The target is a nucleotidyltransferase domain protein from the Terrabacteria group.

Target sequence: MNPSLDLAALRAMLEDFFAGLPVQVYLFGSAARGALRRGSDLDVGVLPQAPLPVGLLSQLRERLEESNLLFRVDLVDLSQAPPELVQRVQTEGVRWIG

Starting antibody Fv, numbered sequentially along each chain: VH: QVQLQESGPGLVKPSETLSLTCTVSGFSVKDYNWHWVRQAPGKGLEWLGVILDDGETTYNTPFTSRLTISVDTSKNQFSLKLSSVTAADTAVYYCAREELLVLDHWGQGTLVTVSS VL: EIVLTQSPDFQSVTPKEKVTITCRASQSVFFIVHWYQQKPDQSPKLLIKHADSLQSGIPSRFSGSGSGTDFTLTINSLEAEDAATYYCQQGYDDPWTFGQGTKLEIK

All structures and binding effects described here are computed, not measured.

Does changing F to N at light position 30, together with F to D at light position 31, favour or disfavour binding? The pair is predicted to disfavour it strongly. In the starting design, light F30 rests against target L5 and A8, and light F31 against target L7, A8, R11 and W96. The mutant cannot be placed reliably on the target. Small polar side chains probably cover this largely hydrophobic patch poorly, though the two effects cannot be separated.

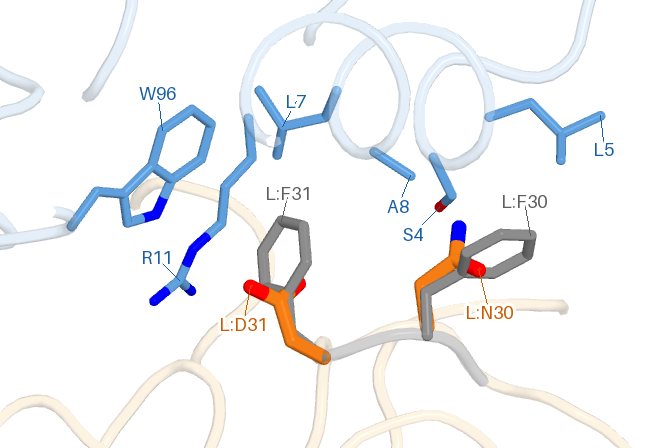
Light F30N and F31D are overlaid on the earlier pose near target L5, L7, A8, R11 and W96, with old side chains gray, new ones orange and target residues blue. In every panel, a dashed line is a polar contact in that particular model; the text goes by what most predictions agree on, which may be fewer bonds.

Does Y to F at light position 92 make this a better binder? Yes, the prediction improves, and this mutant becomes the working design. Like the tyrosine, the phenylalanine lies against target S4 and L5 and makes a backbone hydrogen bond to S4, and it adds another to target N2. The hydroxyl seems dispensable, and removing it may let the loop settle more snugly.

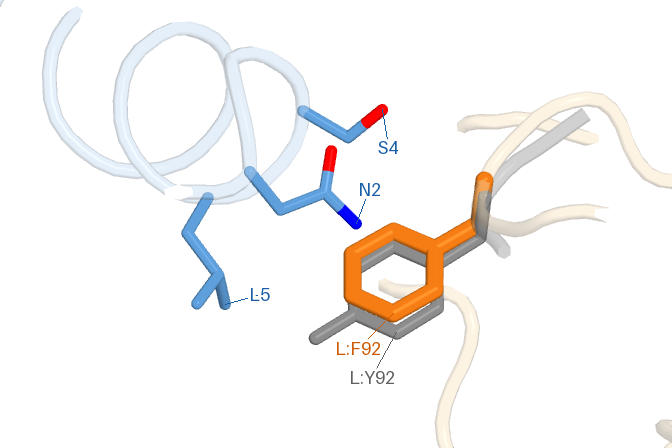
Light Y92F is shown with target N2, S4 and L5.

Does the mutant with H to V at light position 50 bind less well than the working design? Yes, it is expected to bind far less well. Light H50 touches target V94 and W96, hydrogen-bonds to W96 and makes a backbone hydrogen bond to target R11. Valine yields no dependable model of the complex, plausibly because it offers neither a flat ring nor a side chain that can hydrogen-bond.

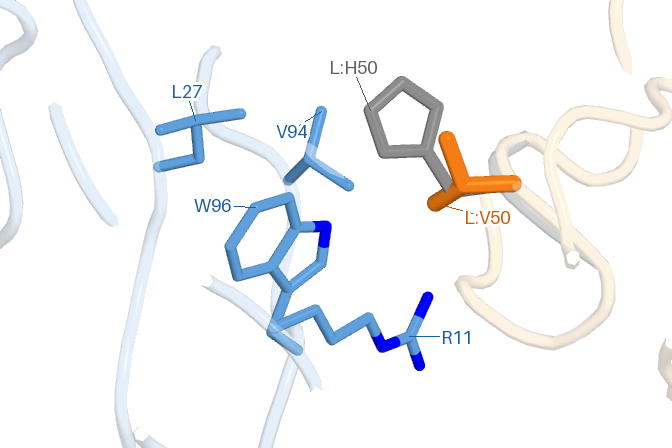
Light H50V is overlaid on the earlier pose beside target R11, L27, V94 and W96.

Is binding helped or harmed by L to D at heavy position 100 combined with F to D at light position 92? Predicted binding is harmed severely. Heavy L100 nestles against target L27, F28 and A31, while light F92 covers target S4 and L5. With both aspartates, the binding arrangement is uncertain. Burying a charge against nonpolar groups is costly, and either change, or both, could be responsible.

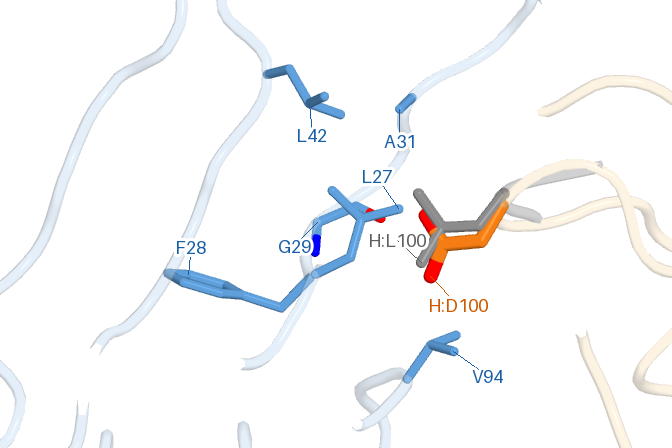
Heavy L100D is overlaid on the earlier pose among target L27, F28, A31, L42 and V94.

Does L to A at heavy position 100, on its own, give a better binder? No, it is predicted to give a far worse one, so leucine stays. The leucine reaches target L27, F28 and A31, whereas the alanine mutant has no trustworthy placement. Since alanine brings no charge, losing hydrophobic bulk here appears enough to undermine the interface.

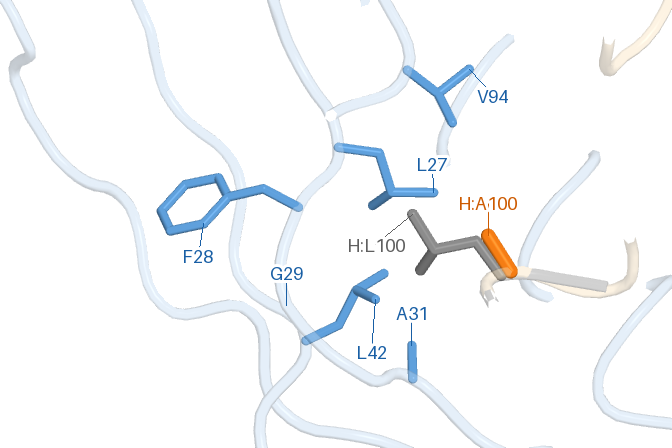
Heavy L100A is overlaid on the earlier pose among target L27, F28, A31, L42 and V94.

Do E to V at heavy position 99 and S to D at light position 53 together weaken binding? No, computed binding improves, and both join the working design. Heavy 99 remains peripheral, grazing target G29 before and target A31 and A32 after. Light D53 keeps the serine's hydrogen bond to the backbone of target R95 and now also presses against target V94 and R95.

Elsewhere, heavy D53 loses a salt bridge to target R38, and heavy L101 loses contact with target L7. The closer fit at light 53 may outweigh these losses, but neither change can be credited alone.

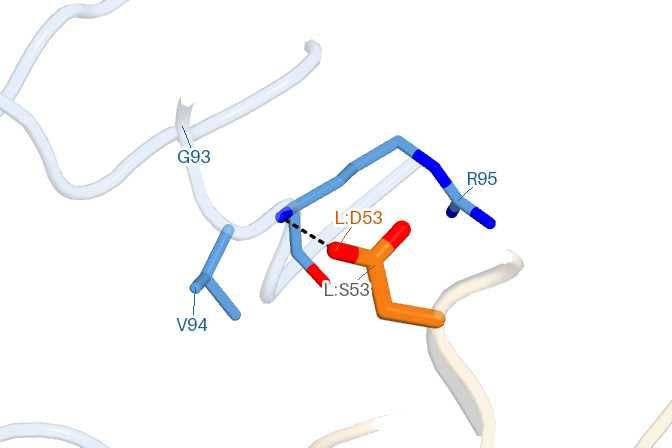
Light S53D is shown with target G93, V94 and R95.

Does N to S at heavy position 33 favour or disfavour binding? It is predicted to favour binding greatly, and it is carried forward. The asparagine only brushes target R33 and G34, and the serine only R33. The gains lie in a neighbouring loop, where heavy L52 now meets target R33, and heavy D53 contacts target A32 and hydrogen-bonds to the backbone of target G34. The smaller side chain may give that loop room to approach.

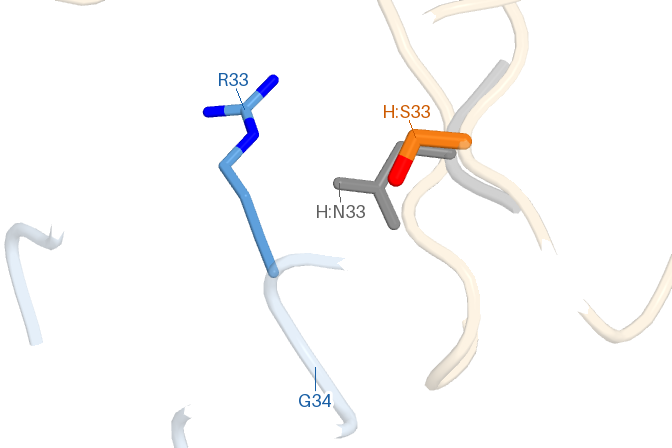
Heavy N33S is shown with target R33 and G34.

Does L to F at heavy position 100, with G to S at light position 91, improve the binder? No, predicted binding is about the same, and neither is kept. In the working design, heavy L100 touches target L27, A31 and V94; phenylalanine adds target F28 and L42. Light 91 goes from skimming target S4 to making a backbone hydrogen bond with target N2, and light D53 gains a salt bridge to target R95. A larger hydrophobe seems tolerated in this pairing, but extra contacts need not bring a benefit.

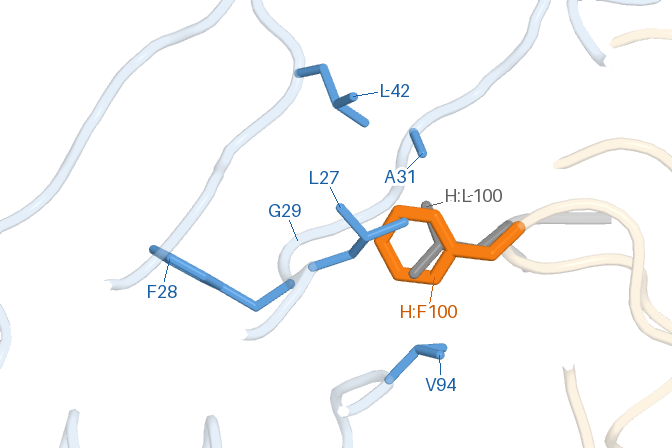
Heavy L100F is shown among target L27, F28, A31, L42 and V94.

Does the mutant with D to Y at heavy position 31 bind less well? No, it is expected to bind about as well, and the working design is unchanged. Either residue only grazes target S30 and A32, which may explain why such different side chains are interchangeable. The salt bridge from light D53 to target R95 appears here too, again without evident benefit.

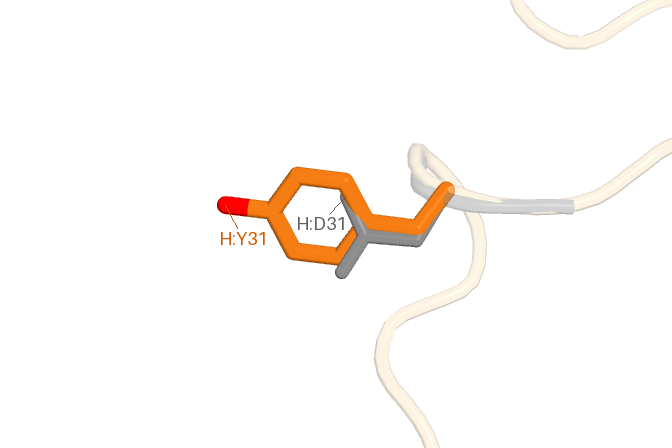
Heavy D31Y is shown with no target residue close enough to be drawn.

Does D to E at light position 94 help or hinder binding? In the prediction it does neither, so aspartate stays. Both side chains form a salt bridge with target R33, suggesting that the charge matters more than its exact reach. Heavy L100 loses its contact with target A31 at no apparent cost.

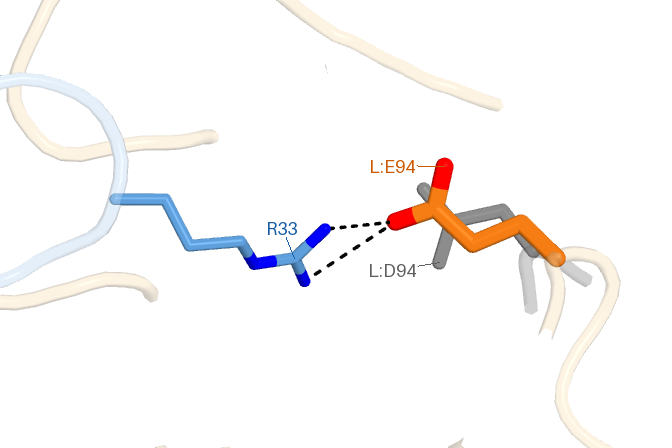
Light D94E is shown with target R33.

Does L to E at heavy position 100 make a better binder? No, it is modelled as a far worse one. Leucine's fit against target L27, A31 and V94 gives way to a complex too uncertain to interpret. Glutamate has the length that alanine lacks, so size alone seems insufficient: the side chain probably must be nonpolar as well.

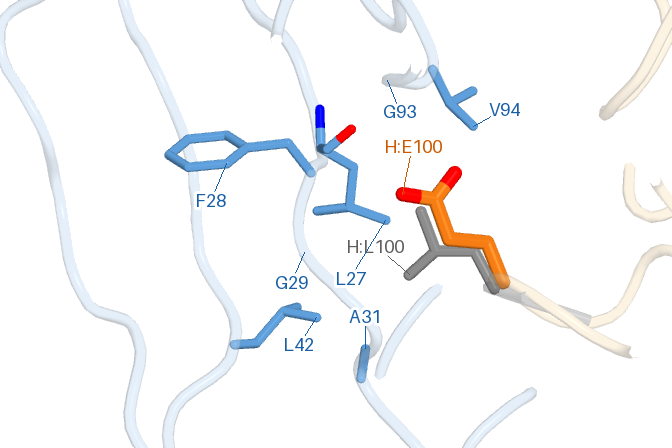
Heavy L100E is overlaid on the earlier pose among target L27, F28, A31, L42 and V94.

Does D to Y at light position 93 leave the antibody binding less well? Yes, predicted binding is weaker, and the change is dropped. The aspartate lightly touches target N2, while the tyrosine finds no consistent partner. Light I32 loses contact with target S4, although heavy E98 gains packing against target R33. The bulky ring may disturb its surroundings, but the contacts give no clear explanation.

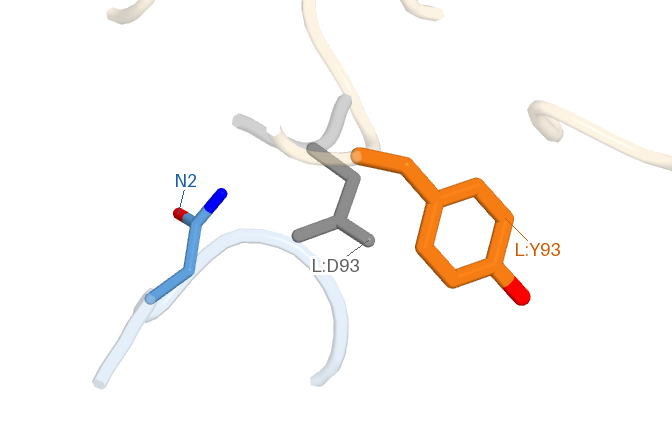
Light D93Y is shown with target N2.

Is binding favoured or disfavoured by F to Q at light position 92? It is predicted to be disfavoured, so phenylalanine remains. Glutamine preserves the backbone hydrogen bond to target S4 but gives up the packing against target S4 and L5, and light I32 also parts from S4. Both tyrosine and phenylalanine supply that packing, which suggests that an aromatic ring suits this spot.

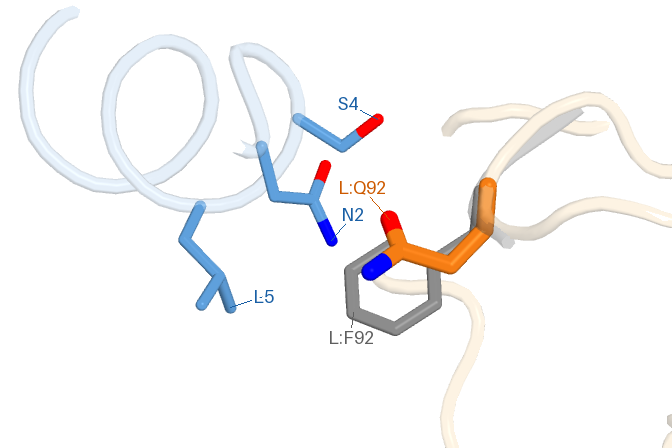
Light F92Q is shown with target N2, S4 and L5.

Does K to R at light position 49 produce a better binder? No, computed binding is much the same, and lysine stays. Both residues reach target V94 from this framework position, and arginine adds hydrogen bonds to the backbone of target E92 and G93. Meanwhile, heavy L100 loses target A31 and light S56 loses target T91, so gains and losses may cancel.

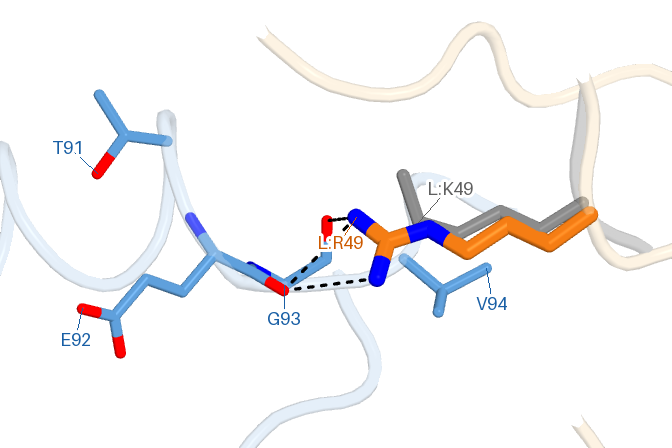
Light K49R is shown with target T91, E92, G93 and V94.

Does the mutant with D to Y at heavy position 31 and D to G at heavy position 53 bind less well than the working design? Yes, it is predicted to bind far less well, and it is set aside. Heavy D53 lies against target A32 and G34, hydrogen-bonds to the backbone of target G34 and A35, and forms a salt bridge with target R38. Glycine holds no stable contact. Its neighbours let go too, heavy L52 of target R33, and heavy D54 of target G34 and its salt-bridge partner R37.

Heavy 31 stays marginal, with tyrosine just brushing target S30. Because that change alone is neutral, the glycine is the likely cause, perhaps by removing an anchor and loosening the loop.

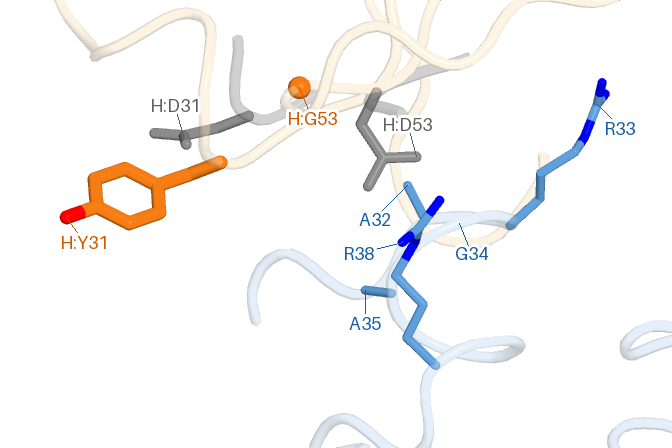
Heavy D53G and D31Y are shown with target A32, R33, G34, A35 and R38.

The best design overall carries N to S at heavy 33, E to V at heavy 99, S to D at light 53 and Y to F at light 92. It is predicted to bind far better than the start, with a confidently modelled interface.

Its sequence: VH: QVQLQESGPGLVKPSETLSLTCTVSGFSVKDYSWHWVRQAPGKGLEWLGVILDDGETTYNTPFTSRLTISVDTSKNQFSLKLSSVTAADTAVYYCAREVLLVLDHWGQGTLVTVSS VL: EIVLTQSPDFQSVTPKEKVTITCRASQSVFFIVHWYQQKPDQSPKLLIKHADDLQSGIPSRFSGSGSGTDFTLTINSLEAEDAATYYCQQGFDDPWTFGQGTKLEIK

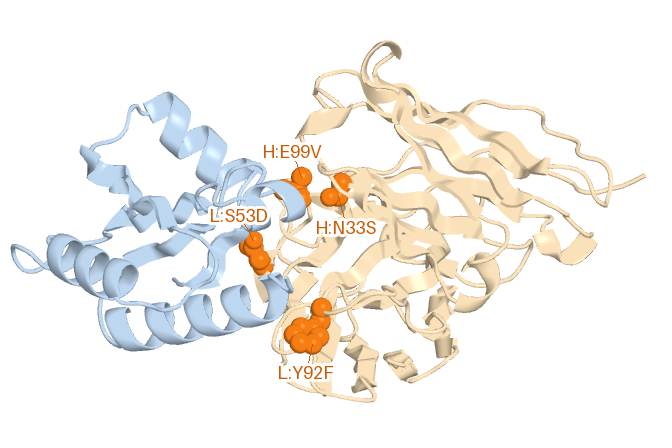
The whole final complex shows the target in pale blue and the binder in pale orange, with side chains that differ from the start as orange spheres.

Against this target, the predictions favour hydrophobic contacts supported by acidic loops. Heavy 100 needs a sizeable nonpolar side chain facing target L27, A31 and V94; leucine serves, and phenylalanine appears tolerated. Aromatic rings at light 30, 31 and 92 suit the target's N-terminal helix, with phenylalanine the best tried at 92. Histidine at light 50 suits target V94 and W96, and nearby aspartate at light 53 is favoured as a pair with valine at heavy 99.

Target R33, R37 and R38 meet acidic partners. Aspartate at heavy 53 has the strongest support, and either acid serves at light 94, while the modelled salt bridges from heavy 54, 56 and 98 are not tested directly. Beside this region, a small serine is much preferred to asparagine at heavy 33.

The predictions argue against putting acidic or small side chains in place of the hydrophobic anchors, and against valine at light 50, glutamine at light 92, tyrosine at light 93 and glycine at heavy 53.